# Side-chain requirements for a minibinder against fungal HNT1

The site on the fungal adenosine 5'-monophosphoramidase HNT1 poses a problem of mixed chemistry. Isoleucines, valines and phenylalanines lie alongside histidines, aspartates and loop backbone, so a binder has to cover nonpolar surface without stranding polar groups that would otherwise bond to water.

Target sequence: MASHNTDANCIFCKIIKGDIPSFKLIETDAVYSFLDIGPLSKGHALVIPKYHAPKLHDVPDEHLGEILATLKKIAVAQGVENYNILQNNGKIAHQVVDHVHFHMIPKPSDTDKEGLVIGWPAQQANMDELKKYWEEVKGKL

Starting design, a 66-residue minibinder: SKGFFLGRSPAEQARIADNIYQYLLYVFQEKNAAVGGKTEAQVRALARRMSEEMVAFLIREDRAAQ

In silico complex, binder last:
Amino acid sequence: MASHNTDANCIFCKIIKGDIPSFKLIETDAVYSFLDIGPLSKGHALVIPKYHAPKLHDVPDEHLGEILATLKKIAVAQGVENYNILQNNGKIAHQVVDHVHFHMIPKPSDTDKEGLVIGWPAQQANMDELKKYWEEVKGKL
Amino acid sequence: SKGFFLGRSPAEQARIADNIYQYLLYVFQEKNAAVGGKTEAQVRALARRMSEEMVAFLIREDRAAQ
């Protein structure tokens, strides 16, 4: 069994342990998935690493390997054509539960009454500044 | 056991109900941070109402299994 960091006060850790009931979907050694009980649309699901950490970069890579495949399997099983995969890191990015979780959110129509509503306040790029930043980022990878 | 919820003591039932409320509170706080449009009081009222519905569902499921 893989060793998992856990937090007794974390709501998602309590769900994984069975202390809070859930509509469980796929569970593996590393991954737990379940239906969101406050869904943005019918079929809204969560896929989470069992390893407790608040942000994506705090989760060791070996605990993330099944996440995208699990998200895909759930979307396919539900027959959704349009959907978002969303993972938020930090309060201003709308993360409230400090345990990494991935949303699969069906978008069944183009209204803002169901599914995820996204604002895209795109900024105008300065190409010289963009090139400078590109070089800086590449040097850190 | 007699079921997930009815098979527990009253103190355990109260603790589980509070855990469900806190979970739903986090769920609706996260949704409101993303979608907006609700006050903190409205979010808490929704979480309370939904937690009561979830508890009622658990009781019905336990009774149906007896």
């Amino acid at each position: 069994m893989a060793s998992h960091n856990t937090d007794a006060n974390c709501i998602f850790c309590k769900i994984i342990k069975g202390d809070i009931p859930s509509f469980k979907l796929i569970e593996t050694d590393a991954v737990y998935s379940f239906l969101d009980i406050g869904p943005l649309s019918k079929g809204h699901a969560l896929v989470i690493p069992k390893y407790h950490a608040p942000k994506l970069h705090d989760v060791p890579d070996e605990h993330l390997g099944e996440i995208l495949a699990t998200l895909k399997k759930i979307a396919v099983a539900q027959g959704v054509e349009n959907y978002n995969i969303l993972q938020n890191n930090g309060k201003i990015a709308h993360q409230v539960v400090d345990h990494v979780h991935f949303h699969m959110i069906p978008k069944p129509s183009d209204t803002d009454k169901e599914g995820l509503v996204i604002g895209w306040p795109a900024q105008q790029a300065n190409m010289d500044e963009l090139k400078k930043y590109w070089e800086e980022v590449k040097g850190k990878l | 056991s007699k079921g997930f919820f009815l098979g527990r003591s009253p103190a355990e039932q109260a603790r589980i109900a509070d855990n469900i409320y806190q979970y739903l509170l986090y769920v609706f706080q996260e949704k409101n941070a993303a979608v907006g449009g609700k006050t903190e009081a409205q979010v808490r009222a929704l979480a309370r109402r939904m937690s009561e519905e979830m508890v009622a569902f658990l009781i019905r499921e336990d009774r149906a299994a007896q």

All structures and binding outcomes described here came from computational prediction, and none was measured. The starting design met the target mainly through helix 1, with further contacts from helix 2 and an N-terminal loop. Each mutant carried one edit to the binder and was compared with the template, meaning the best design up to that point.

## The edges of the site, by target Ile11, Pro21 and Val96

The first mutant changed tyrosine 26 to glutamine in helix 1, where the ring had rested on target Ile11 and Val97. Predicted affinity was about the same, and the template was retained. Glutamine kept only the contact with Ile11, suggesting that the ring offered little net benefit in this setting.

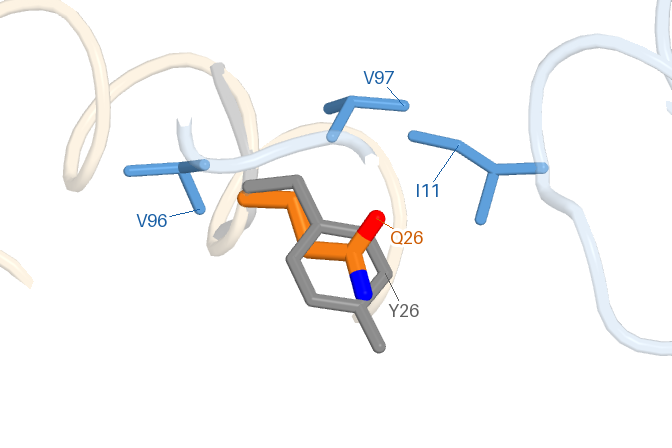
Tyrosine 26 to glutamine, with the old side chain in gray, the new one in orange, and target Ile11, Val96 and Val97 in blue. The close-ups each come from a single predicted structure, whose polar contacts are dashed; the text follows the consensus of the predictions, so the two can differ.

In helix 2, leucine 58 to phenylalanine enlarged a side chain lying against target Pro21. The mutant ranked level with the template and was set aside. The ring reached both Pro21 and Phe23 of the target, while binder Met54 moved from target Pro21 to Ile37, so the packing may simply have been redistributed.

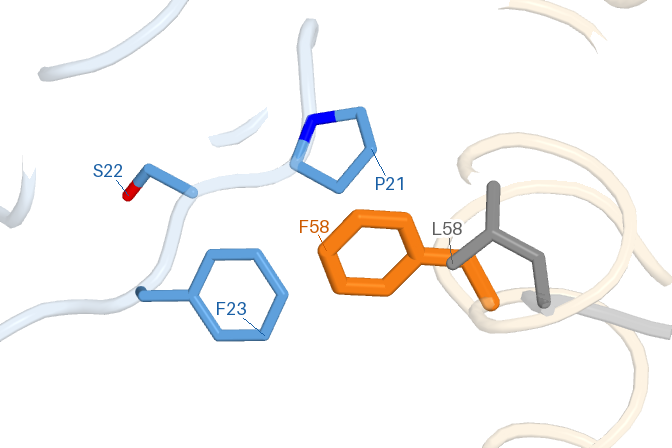
Leucine 58 to phenylalanine, beside target Pro21, Ser22 and Phe23.

Glutamine 29 to methionine replaced a helix 1 residue that only grazed target Val96. The ranking hardly moved, and glutamine stayed. The mutant could not be placed reliably, so its contacts offered no explanation.

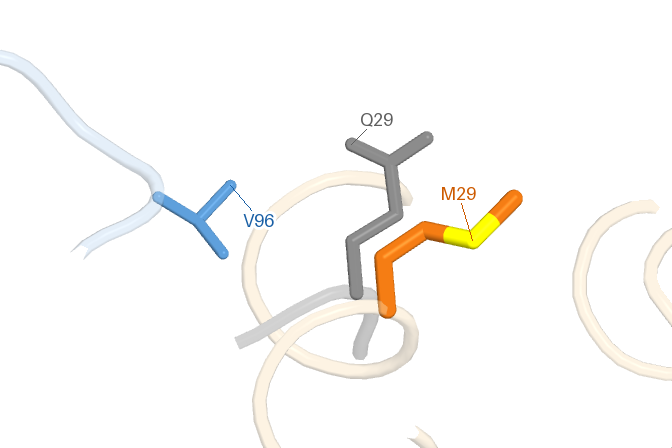
Glutamine 29 to methionine, with target Val96.

In the N-terminal loop, phenylalanine 4 to aspartate put a charge where a ring had leaned on target Pro21. The edit was expected to leave affinity unchanged and was not kept. Aspartate found no lasting partner, which implied that the original contact was dispensable.

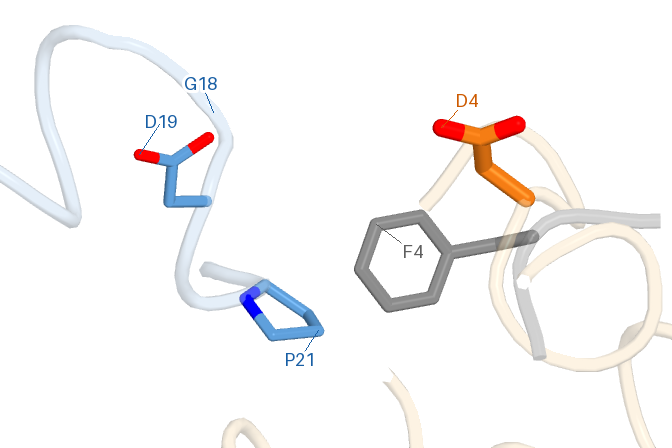
Phenylalanine 4 to aspartate, near target Gly18, Asp19 and Pro21.

## Helix 1, from the target's isoleucines to its histidines

Tyrosine 23 to aspartate altered a helix 1 residue nestled among target Ile11, Ile15, Ile20 and Ile37. Predicted affinity decreased, and the template kept its tyrosine. No dependable pose emerged, but a short, charged side chain would plausibly be a poor match for so much hydrocarbon.

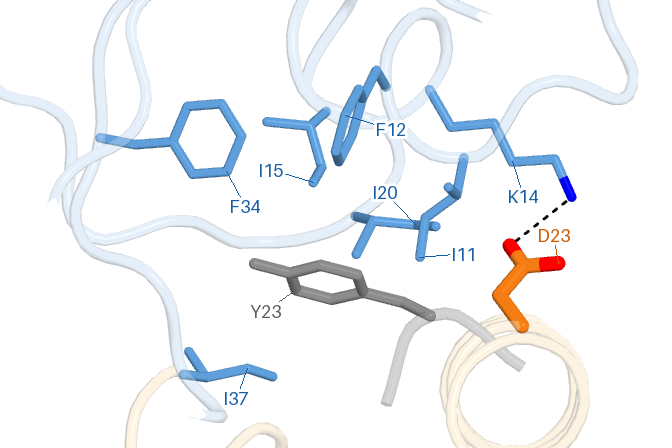
Tyrosine 23 to aspartate, among target residues including Ile11, Ile15, Ile20 and Ile37.

Farther along the helix, alanine 34 to methionine lengthened a residue that had no consistent contact with the target. This mutant ranked far better and became the template. Methionine lay against target His94, although binder Val27 lost its contact with target Gly38. The long, flexible side chain probably covered surface that a methyl group could not reach, and its polarizable sulfur suits an aromatic neighbor.

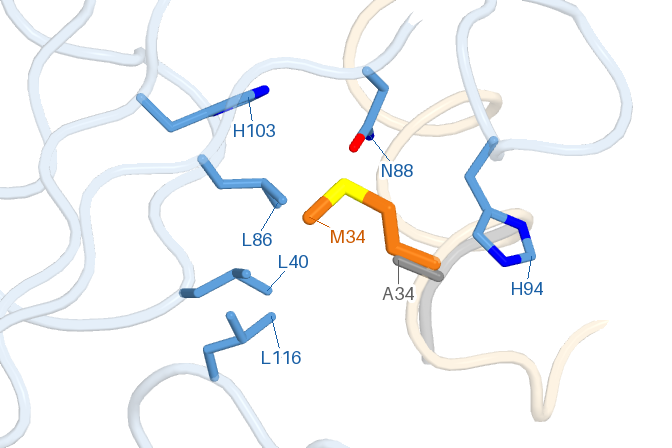
Alanine 34 to methionine, with target Leu40, Leu86, Asn88, His94, His103 and Leu116.

Glutamate 30 to isoleucine came one helical turn away, where the glutamate touched target Val96 and hydrogen-bonded to its backbone and to target His101. The mutant was expected to be a far weaker binder and was dropped. Its pose was uncertain, but isoleucine cannot form side-chain hydrogen bonds, a likely source of the penalty.

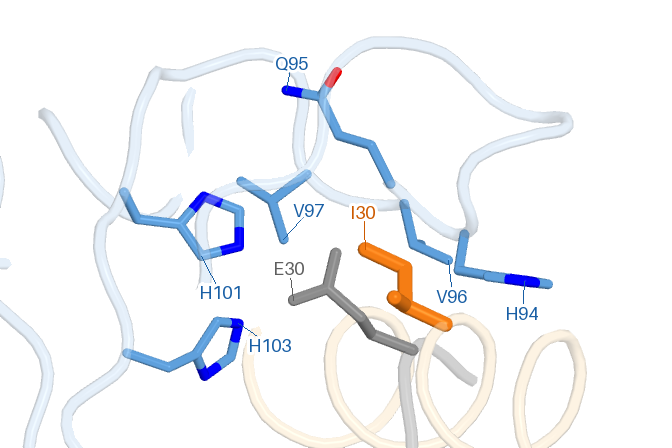
Glutamate 30 to isoleucine, laid onto the earlier design's pose, with target His94 through Val97, His101 and His103.

Phenylalanine 28 to valine trimmed a helix 1 ring that sat against target Gly38. The two designs were comparable by the score, so the template stood. Valine made no persistent contact, suggesting that the ring had contributed little.

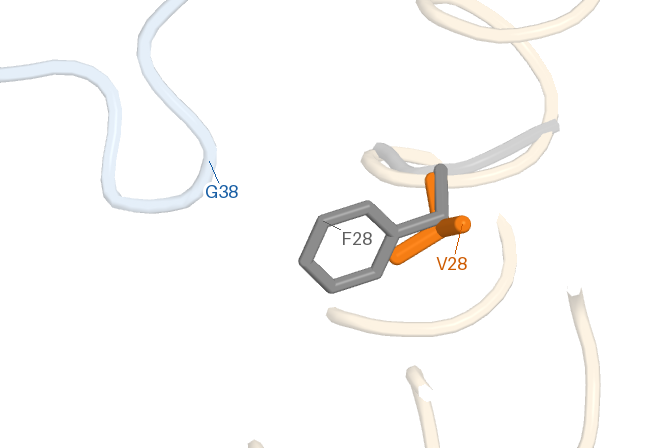
Phenylalanine 28 to valine, near target Gly38.

Glutamate 30 to alanine removed the carboxylate that bonded to the target's Val96 backbone and His101. Predicted affinity decreased sharply, and glutamate was retained. Alanine still touched Val96 but made neither bond, and binder Lys31 lost its salt bridge to target Asp36 and its hydrogen bond to the Gly38 backbone. New packing elsewhere, including binder Tyr23 on target Phe12, apparently could not replace this polar network.

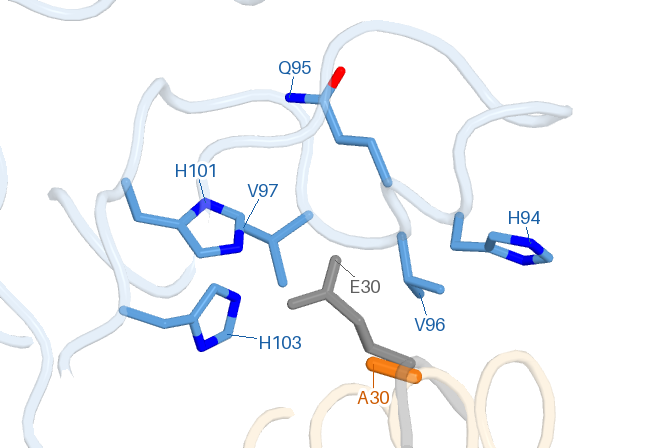
Glutamate 30 to alanine, with target residues including Val96, Val97, His101 and His103.

Tyrosine 26 to glutamine was then made in the template carrying Met34, where the ring contacted target Ile11, Val96 and Val97. The mutant ranked better, and the edit was carried forward. Glutamine stayed against Ile11 and Val96, and binder Glu30 gained a hydrogen bond to the backbone of target Val97. Removing the ring may have let the glutamate settle against that loop. Since the same edit had been neutral earlier, its value seemed to depend on Met34.

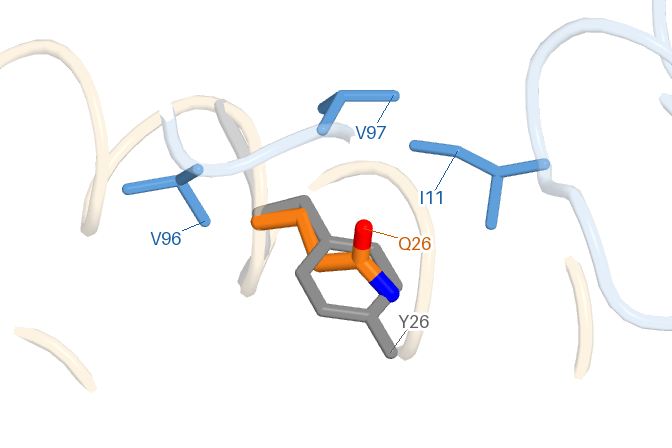
Tyrosine 26 to glutamine, beside target Ile11, Val96 and Val97.

## Packing around target Pro21, Ile37 and Val96

Phenylalanine 4 to methionine exchanged the loop's ring on target Pro21 for a flexible nonpolar chain. Predicted affinity held steady, and the edit was not adopted. Like aspartate, methionine made no stable contact, again suggesting that little depended on this position.

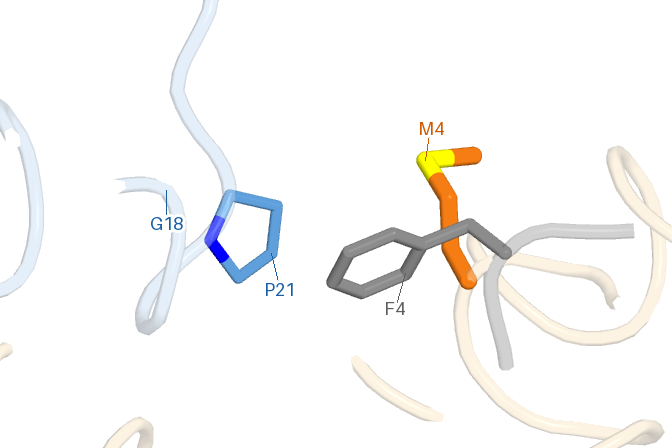
Phenylalanine 4 to methionine, near target Gly18 and Pro21.

In helix 1, leucine 24 to alanine shortened a side chain that pressed on target Ile37. The edit was expected to enhance affinity and joined the template. Alanine only brushed Ile37, and binder Met54 lost contact with target Pro21. These losses did not explain the gain, though less bulk may have let the helix sit more comfortably.

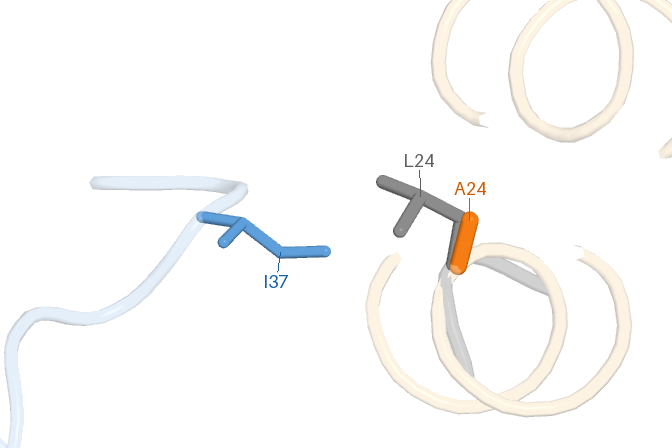
Leucine 24 to alanine, beside target Ile37.

Glutamine 29 to valine changed a residue that by now rested on target Val96. The mutant ranked about the same and was passed over. Valine kept that contact, while binder Glu30 lost its bond to target His103 and binder Met34 left target His94. Those particular contacts could apparently lapse without a clear cost.

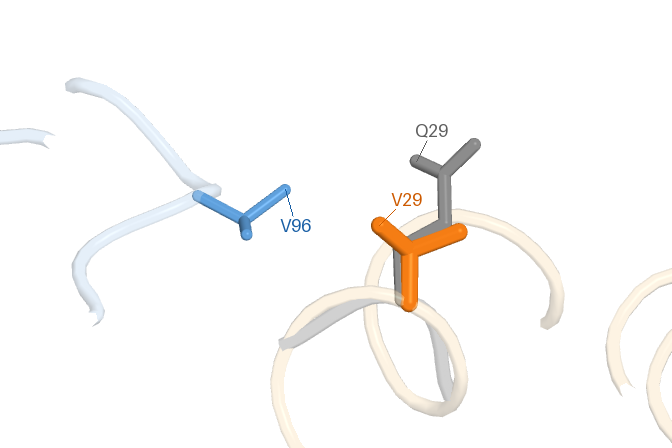
Glutamine 29 to valine, beside target Val96.

Leucine 58 to threonine placed a smaller, more polar residue where helix 2 met target Pro21. The mutant was superior by the score and became the template. Threonine made only glancing contact with Pro21, so the reason was not evident from the interface. Given that phenylalanine had been neutral, extensive nonpolar packing here seemed unnecessary.

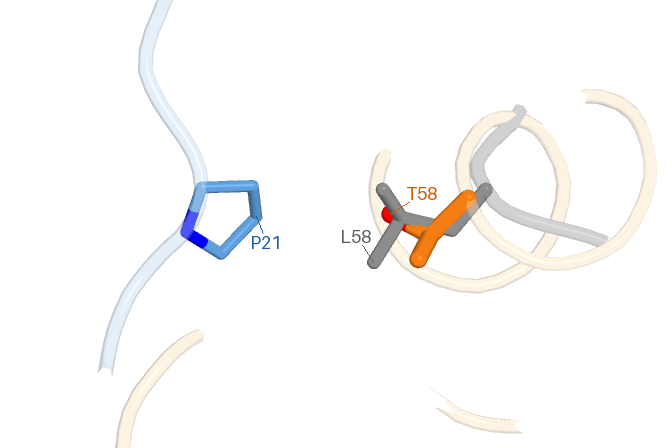
Leucine 58 to threonine, near target Pro21.

## The target's Asp36 loop and Phe23

Lysine 31 to histidine altered a helix 1 residue that formed a salt bridge with target Asp36, bonded to the Gly38 backbone and lay along Leu40. Predicted affinity decreased, so lysine stayed. Histidine hydrogen-bonded to the same partners and touched Gly38 and Leu40, and binder Val35 also reached target Leu40. The likely deficit was charge, since a mostly neutral imidazole cannot pair with aspartate as lysine does.

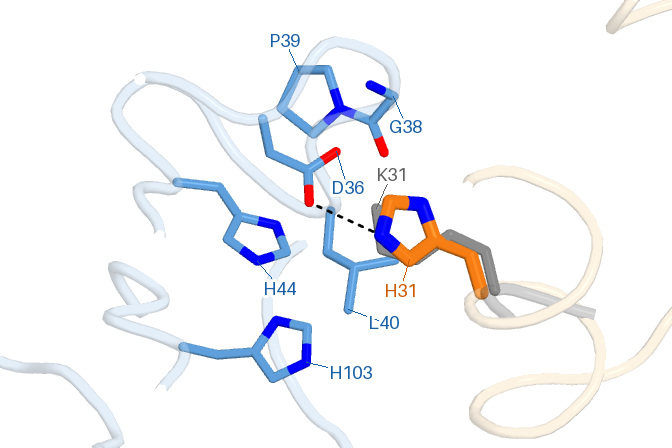
Lysine 31 to histidine, with target Asp36, Gly38, Pro39, Leu40, His44 and His103.

In helix 2, phenylalanine 57 to isoleucine removed a ring that met target Phe23. The ranking was essentially unchanged, as was the template. Isoleucine had no regular contact with the target, while binder Thr58 settled onto target Pro21. Either the aromatic pairing mattered little or this shift offset its loss.

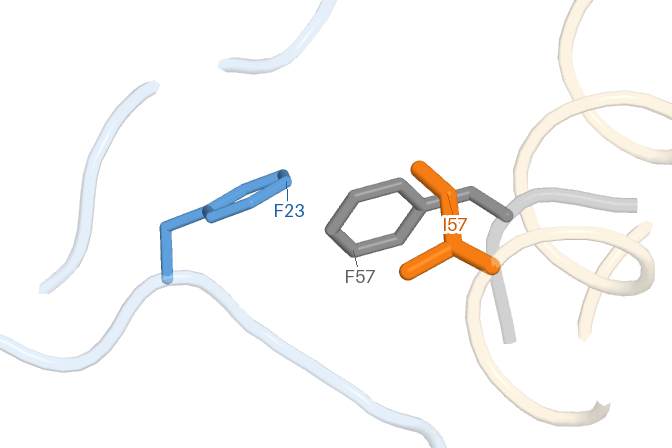
Phenylalanine 57 to isoleucine, near target Phe23.

## The target's isoleucine cluster and Val96 loop

Tyrosine 23 to tryptophan enlarged the ring held by target Ile11, Ile15, Ile20 and Ile37. The mutant ranked far worse and was discarded. Tryptophan kept those neighbors and added target Phe12 and Phe34, while binder Phe4 reached target Gly18 and binder Gln26 reached target Val96. The added contacts did not account for the result, but the larger ring may have fitted only with strain.

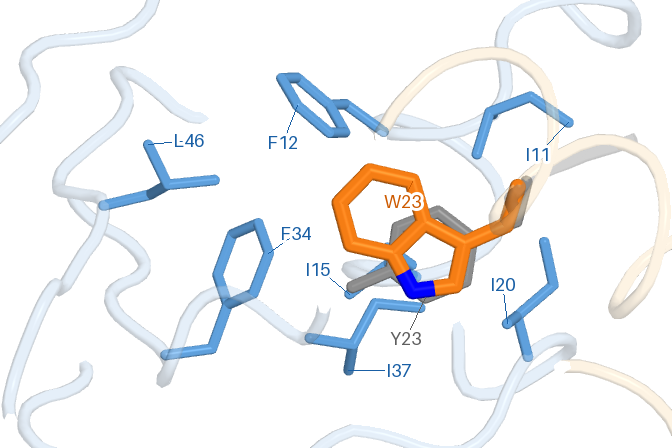
Tyrosine 23 to tryptophan, among target Ile11, Phe12, Ile15, Ile20, Phe34, Ile37 and Leu46.

Glutamate 30 to aspartate preserved the charge on a shorter side chain. In this template, glutamate touched target Gln95 and Val96 and hydrogen-bonded to His101, His103 and the backbone of Val96 and Val97. The edit was expected to reduce affinity greatly and was rejected. Aspartate held on to Val96 and His101 but lost the other partners, and binder Met34 came away from target His94. Together with the isoleucine and alanine mutants, this suggested a need for both the carboxylate and the reach of glutamate.

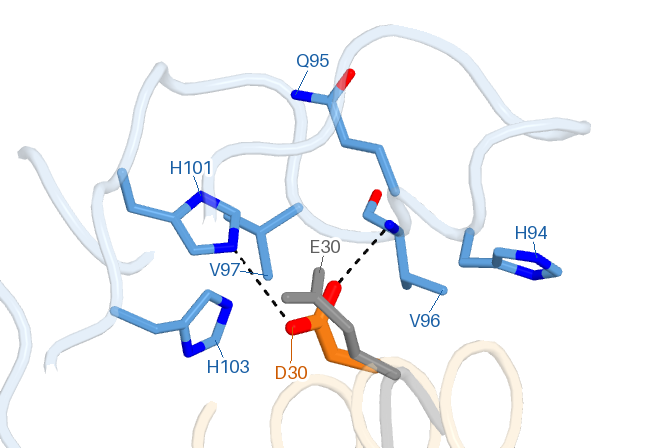
Glutamate 30 to aspartate, with target His94 through Val97, His101 and His103.

Tyrosine 23 to isoleucine put a branched aliphatic residue in place of the ring spanning target Ile11, Ile15, Ile20 and Ile37. By the score the mutant was far inferior, and tyrosine remained. Isoleucine no longer reached Ile37, though it kept the other contacts. With aspartate and tryptophan also disfavored, the cluster appeared to select for size and shape as well as nonpolar character.

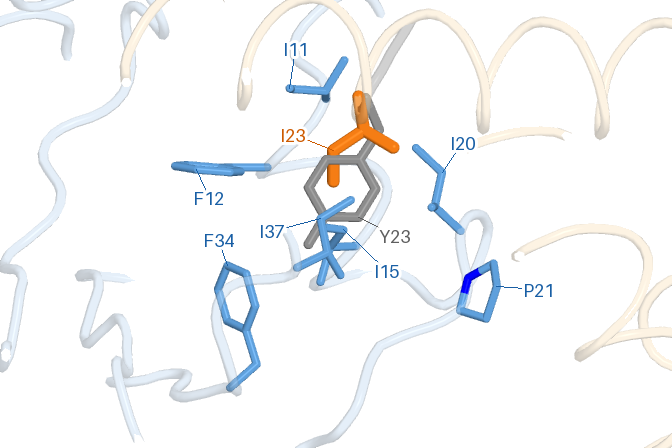
Tyrosine 23 to isoleucine, among target residues including Ile11, Ile15, Ile20 and Ile37.

## The interface as a whole

The best design combined alanine 34 to methionine, tyrosine 26 to glutamine, leucine 24 to alanine and leucine 58 to threonine. It ranked far better than the starting design, and its interface was predicted with confidence.

Final sequence: SKGFFLGRSPAEQARIADNIYQYALQVFQEKNAMVGGKTEAQVRALARRMSEEMVAFTIREDRAAQ

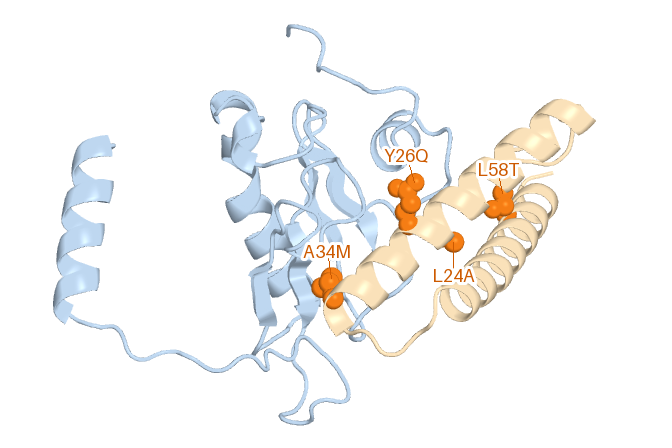
The final complex, with the target in pale blue, the binder in pale orange and side chains that differ from the start as orange spheres.

The predictions favored an interface carried by binder positions 23, 30, 31 and 34, all on helix 1. Tyrosine at 23 spanned the target's isoleucine cluster, and glutamate at 30 reached the target's Val96 and Val97 backbone and nearby histidines. Lysine at 31 supplied a positive charge for target Asp36, while methionine at 34, beside target His94, brought the one large gain. With that methionine present, the predictions also preferred smaller residues around these anchors: glutamine at 26, alanine at 24 and threonine at 58. Binder positions 4, 28, 29 and 57 tolerated the substitutions tried.

The edits to avoid, according to the predictions, were shortening or removing the acidic side chain at 30, giving up the charge at 31, and replacing the tyrosine at 23 with an acidic, aliphatic or bulkier residue. Matching length, shape and charge at these anchors counted for more than adding contacts.